# Mutants of a minibinder designed against a DUF559 domain-containing protein

The target was a DUF559 domain-containing protein.

Target sequence: MTEPLPTYHTDEMPSEPERAFLTHWHQLASGYPEPLCQENGGELLFATEVGRKFRFDFAWPKLRVAVEIDGGQWKSKGGRHARDTDREKHNCAVSLGWYVLRYSPEMVESDPVRMIREVVSLLKRRLDE

Starting binder sequence: MTRKERILYRAAEQALAEMEQGAVKEGESFTAYVFRKAKELGLDGDDFLKAVYARVRELLRAQ

All structures and binding effects described here were predicted by computation, and none was measured experimentally.

## 1. F30Y and V56T

Both mutations added a hydroxyl group to the binder. Phe30, in helix 2, had packed against target Pro112 and Val113 and formed a backbone-to-backbone hydrogen bond with Glu109. Val56, in helix 3, had touched target Leu28 and Val113.

Predicted binding was greatly reduced, and no reliable complex was obtained. Polar groups may have been costly against these nonpolar surfaces, although the two effects could not be separated.

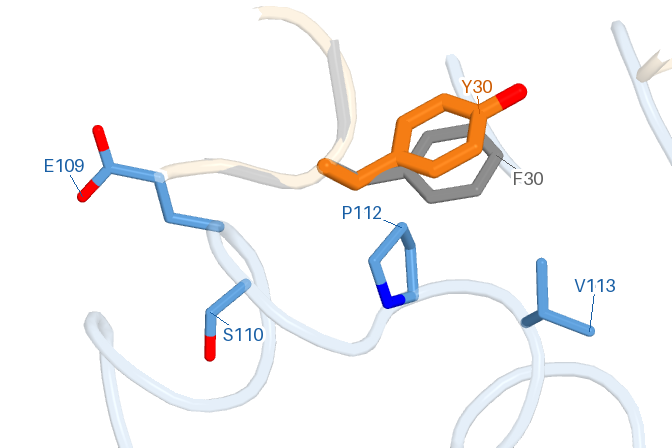
F30Y, overlaid on the parent pose, is shown with target Glu109, Pro112 and Val113 (old side chain gray, new side chain orange, target residues blue). In every panel, a dashed line is a polar contact in that particular model; only those that persist from model to model count as bonds in the text.

## 2. Y53L and R57N

Two residues in binder helix 3 were shortened. Tyr53 had rested against target Gln27 and Leu28, while Arg57 had contacted Leu28 and hydrogen-bonded to the Gln27 backbone.

This mutant showed sharply reduced predicted binding and an uncertain placement on the target. Asparagine may have been too short to reach the backbone, but either mutation could have been responsible.

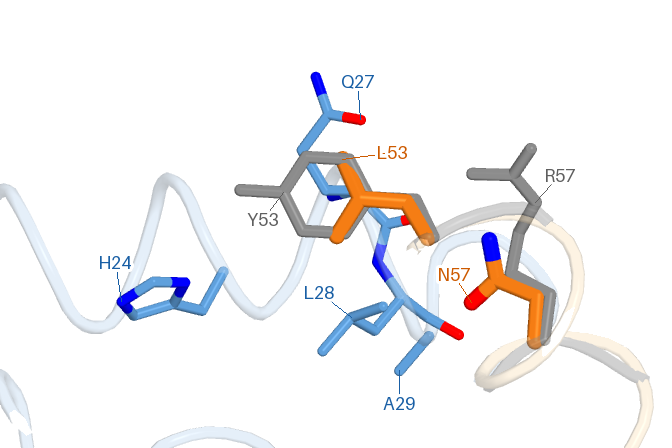
Y53L and R57N, overlaid on the parent pose, are shown with target Gln27 and Leu28.

## 3. R57G

Glycine removed the binder side chain that had reached the target's Gln27 backbone and lain against Leu28.

Predicted binding was reduced, with no well-defined pose. Loss of both interactions was a likely cause, and glycine may also have loosened the helix.

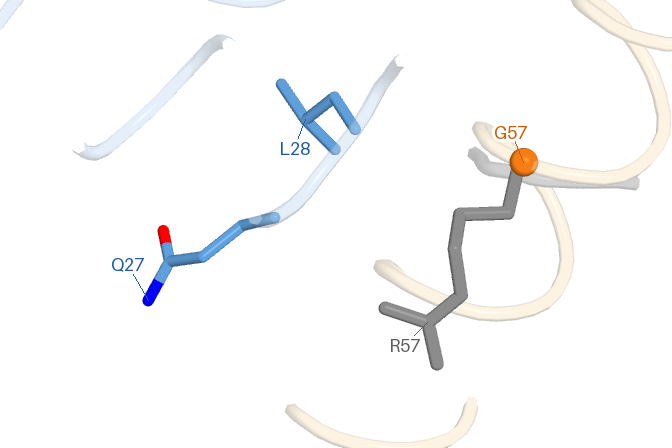
R57G is shown beside target Gln27 and Leu28.

## 4. F30R

A positively charged side chain replaced binder Phe30, whose ring had covered target Pro112 and Val113.

The mutation greatly reduced predicted binding and left the binding mode unresolved. Despite the nearby acidic target residues Glu109 and Asp111, arginine was probably a poor substitute for a hydrophobic ring.

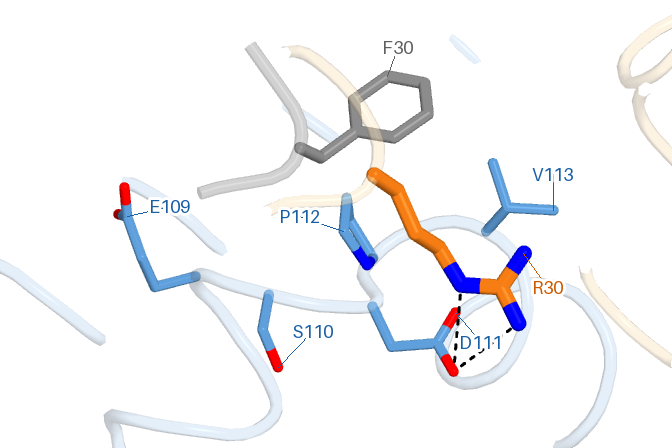
F30R is shown with target residues Glu109 through Val113.

## 5. R57W

Tryptophan was introduced at binder Arg57, the hydrogen-bonding partner of the target's Gln27 backbone and a neighbor of Leu28.

Predicted binding was strongly reduced, and the complex could not be modelled reliably. Although an indole can donate a hydrogen bond, it probably lacked the reach and flexibility of arginine.

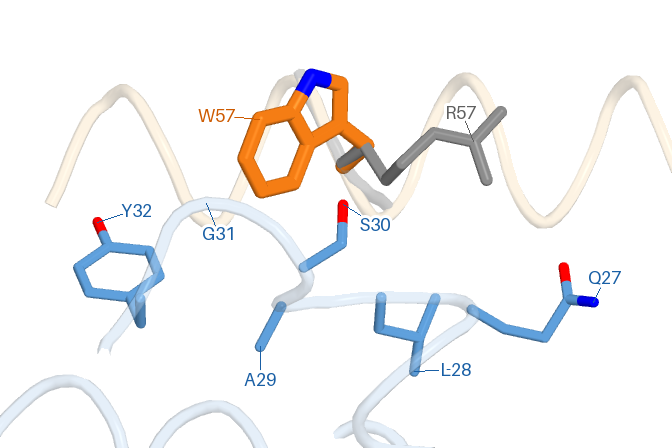
R57W, overlaid on the parent pose, is shown with target residues Gln27 through Tyr32.

## 6. R57L

Binder Arg57, which had contacted target Gln27 and Leu28, was changed to helix-favoring leucine.

A large reduction in predicted binding followed, with no dependable pose. Leucine offered a nonpolar surface but no side-chain hydrogen-bond donor, suggesting that packing and helix stability could not replace the polar contact.

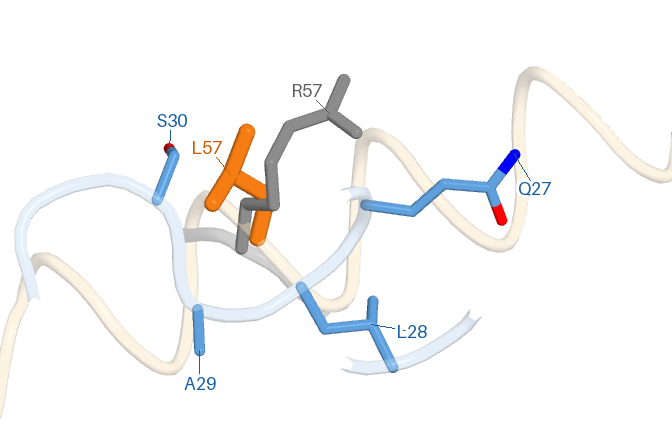
R57L is shown with target residues Gln27 through Ser30.

## 7. F30I

Isoleucine replaced the binder's aromatic contact with target Pro112 and Val113, next to the backbone bond with Glu109.

Predicted binding was markedly reduced, and the binder's position was uncertain. Hydrophobicity alone appeared insufficient here, perhaps because a smaller, branched side chain could not reproduce the flat face of a ring.

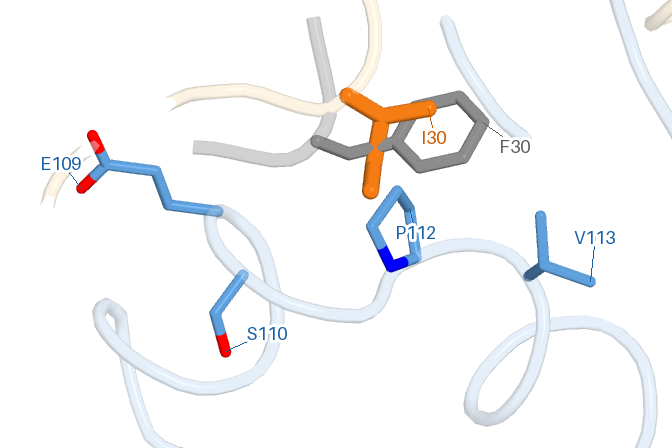
F30I is shown with target Glu109, Pro112 and Val113.

## 8. Y53L

Leucine alone was substituted for binder Tyr53, which had touched target Gln27 and Leu28.

Predicted binding was essentially unchanged, and the starting design remained the parent sequence. Leu53 retained target Leu28 but not Gln27, and binder Met19 lost its contact with target Val113. Nonpolar packing on Leu28 seemed sufficient at position 53, implicating R57N, alone or in combination, in the loss seen with mutant 2.

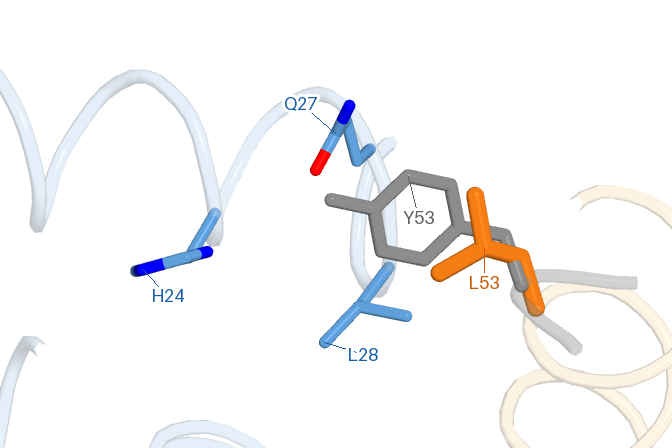
Y53L is shown with target His24, Gln27 and Leu28.

## 9. E20F and F30R

Binder Glu20, in helix 1, had formed a salt bridge with target Arg117, and Phe30 had packed against target Pro112 and Val113.

With both replaced, predicted binding was greatly reduced and no credible pose emerged. F30R had produced a large loss by itself, so this mutant said little about E20F.

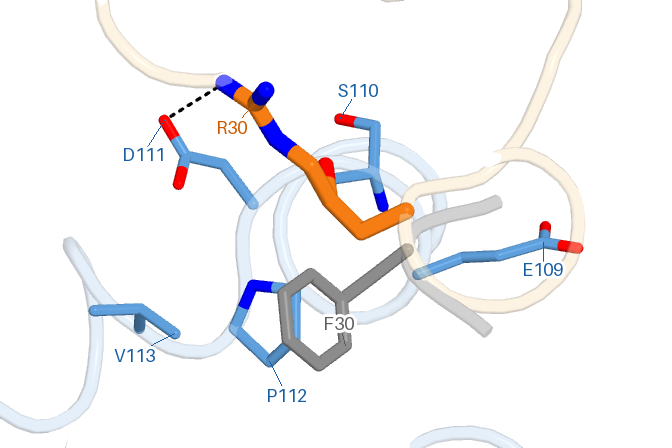
The F30R mutation of this mutant is shown with target residues Glu109 through Val113.

## 10. Q63W

The binder's C-terminal Gln63, which had made a backbone hydrogen bond to target Lys124, became tryptophan.

Predicted binding was about the same, so the mutation was not carried forward. Trp63 kept the bond and added packing against target Arg117, but this extra contact brought no evident benefit.

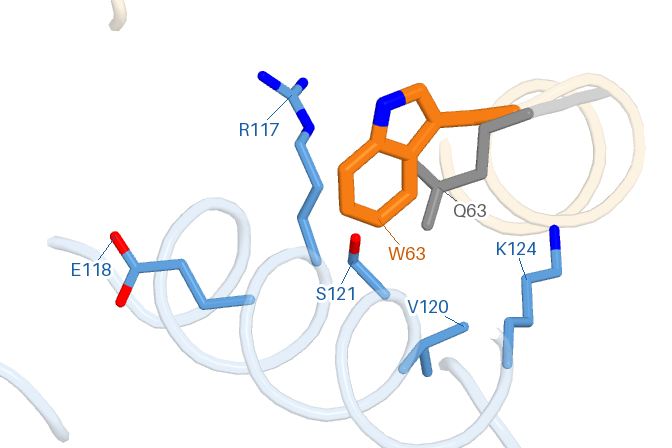
Q63W is shown with target Arg117, Val120, Ser121 and Lys124.

## 11. R57M and L60F

These mutations lay one turn apart in binder helix 3. Arg57 had engaged target Gln27 and Leu28, and Leu60 had touched target Leu28 and Arg117.

Predicted binding was severely reduced, and the interface was poorly defined. Methionine could not donate arginine's hydrogen bond, consistent with the other losses at position 57. Any additional crowding by Phe60 could not be assessed separately.

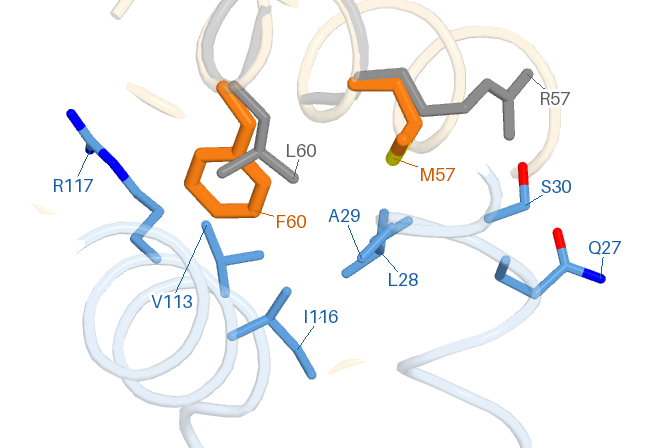
R57M and L60F, overlaid on the parent pose, are shown with target Gln27, Leu28, Val113 and Arg117.

## 12. E20L

Leucine replaced binder Glu20, the salt-bridge partner of target Arg117.

This reduced predicted binding and gave no trustworthy model of the complex. A neutral side chain could not pair with arginine, suggesting that the negative charge had helped to position the binder.

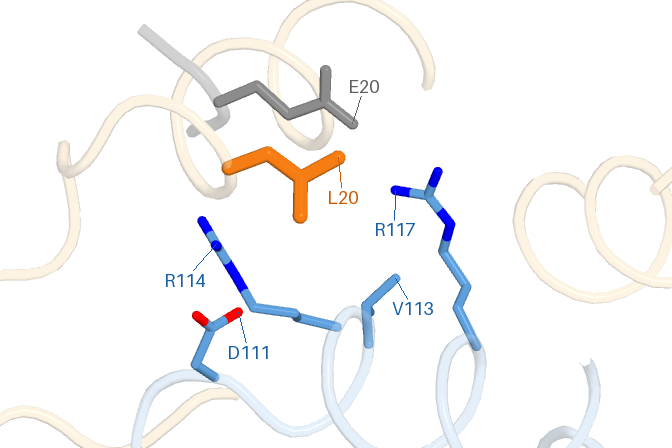
E20L is shown with target Asp111, Val113, Arg114 and Arg117.

## 13. L60D

Aspartate was placed at binder Leu60, which had packed against target Leu28 and Arg117.

Predicted binding was greatly reduced, with no settled orientation on the target. Any attraction to Arg117 was probably outweighed by lost hydrophobic packing and the cost of placing a charge beside Leu28.

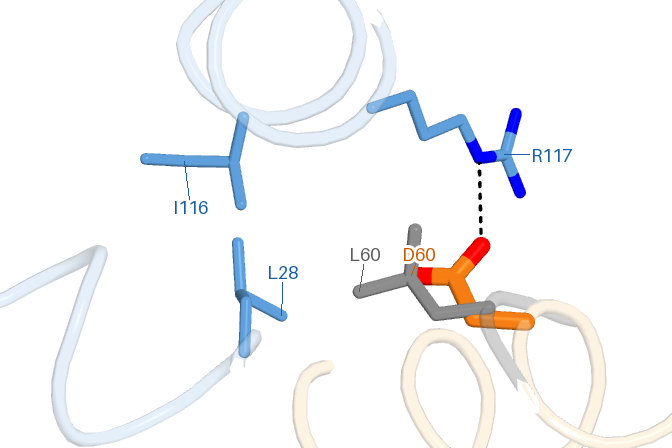
L60D is shown with target Leu28, Ile116 and Arg117.

## 14. M19N and F48L

Binder Met19, in helix 1, had touched target Val113, whereas Phe48, in helix 3, had made no consistent target contact.

Predicted binding was greatly improved, and this mutant became the parent sequence. Asn19 hydrogen-bonded to target Asp111, while binder Leu16 gained a contact with Val113. The interface thus acquired a polar interaction while keeping Val113 covered, which may explain the gain. Leu48 also made no consistent target contact but could have altered the binder's own packing, so neither mutation could be credited alone.

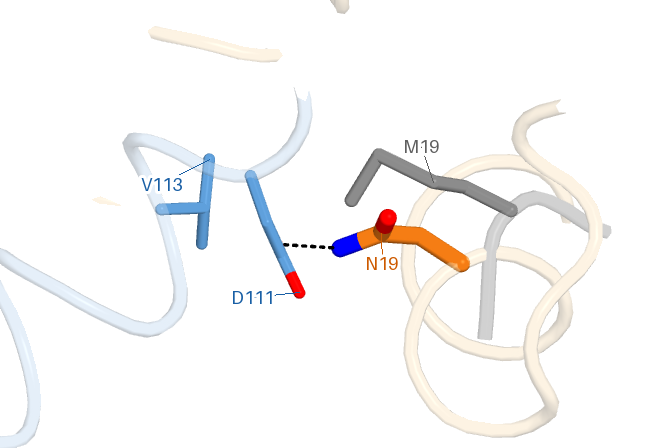
M19N is shown with target Asp111 and Val113.

## 15. Q63M

Methionine replaced binder Gln63, which in the new parent sequence had packed only against target Lys124.

The mutation improved predicted binding and was carried forward with M19N and F48L. Met63 contacted target Arg117, Val120, Ser121 and Lys124. It also formed a backbone hydrogen bond to Lys124, while binder Leu60 lost its own to that residue. The flexible, nonpolar side chain probably fitted along this target helix better than glutamine or the rigid tryptophan tested earlier.

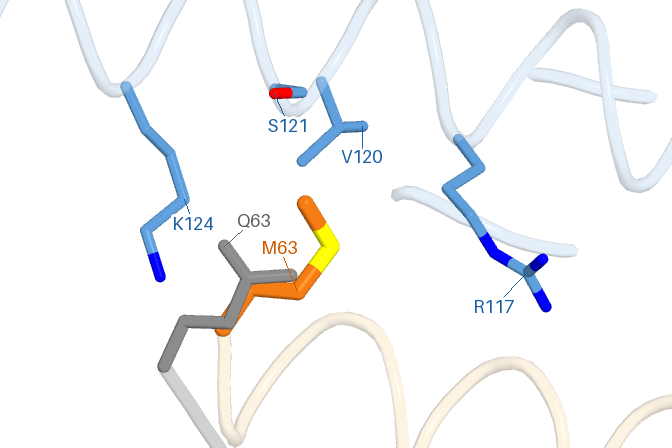
Q63M is shown with target Arg117, Val120, Ser121 and Lys124.

## 16. M63Y

Binder Met63, which had lain along target Arg117, Val120, Ser121 and Lys124, was changed to tyrosine.

Predicted binding was sharply reduced, and methionine was retained. Tyr63 made no persistent target contact, although binder Ala62 now touched target Tyr32. The ring apparently could not reproduce methionine's fit. Bulk alone did not explain its disengagement, since tryptophan had stayed in contact in the starting background.

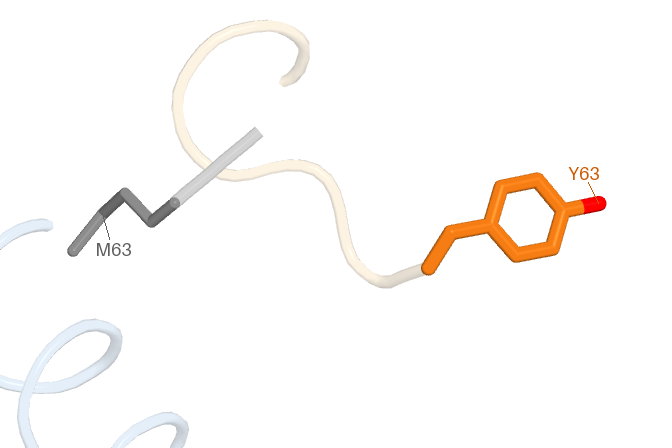
M63Y is shown with the parent binder overlaid on the mutant's pose, with no target residue near enough to be drawn.

## 17. F30W and Y53S

Binder Phe30 had contacted target Glu109, Pro112 and Val113, and Tyr53 had packed against target Gln27 and Leu28.

Together the mutations reduced predicted binding, and neither was kept. Trp30 preserved the packing and the backbone bond of phenylalanine. Ser53 only grazed Gln27 and Leu28, and binder Leu60 lost contact with Leu28. Poorer coverage of Leu28 was a plausible cause, although a cost from tryptophan could not be excluded.

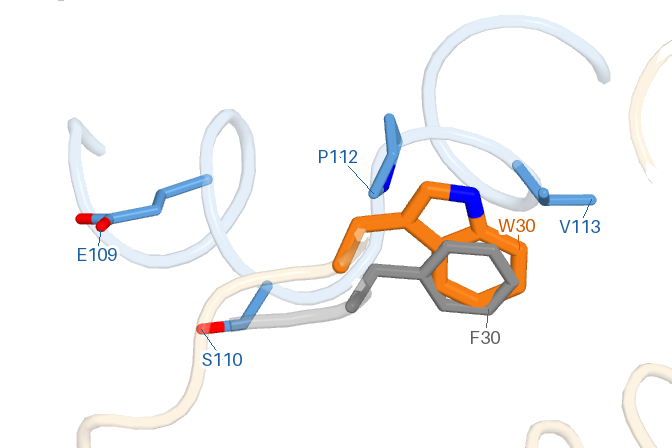
F30W is shown with target Glu109, Pro112 and Val113.

## Final design and target preferences

Mutant 15, carrying M19N, F48L and Q63M, was the best design overall. Its interface was modelled with confidence, and its predicted binding was greatly improved over the starting design.

Final binder sequence: MTRKERILYRAAEQALAENEQGAVKEGESFTAYVFRKAKELGLDGDDLLKAVYARVRELLRAM

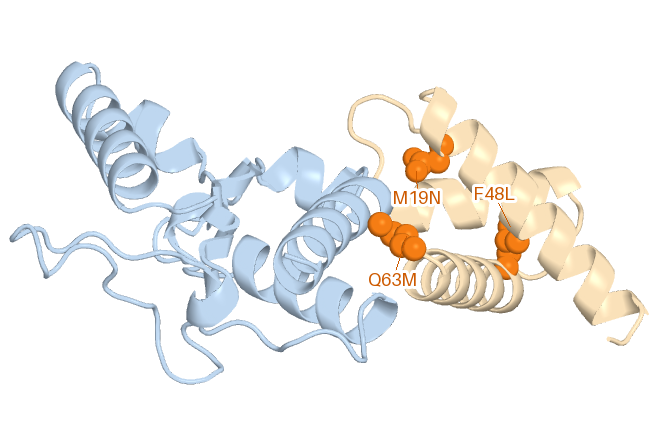
The whole final complex is shown with the target in pale blue, the binder in pale orange and the side chains that differ from the start as orange spheres.

The predictions favored a hydrophobic center built around target Leu28, Pro112 and Val113. Binder position 30 appeared to need an aromatic ring, with phenylalanine best supported. Val56 and Leu60 covered target Leu28, together with position 53, where leucine served about as well as tyrosine. At the C terminus, flexible Met63 was preferred along the target helix from Arg117 to Lys124.

Around this center, the models favored specific polar partners: binder Arg57 for the target's Gln27 backbone and Glu20 for target Arg117. Binder Asn19 paired with target Asp111 while Leu16 covered Val113, although the associated gain was seen only together with F48L.

The predictions argued against replacing binder Arg57, removing the charge at position 20, or introducing arginine or isoleucine at 30, aspartate at 60 or tyrosine at 63. Tyr30, Ser53, Thr56 and Phe60 appeared only in double mutants with reduced predicted binding, so the evidence against each was weaker.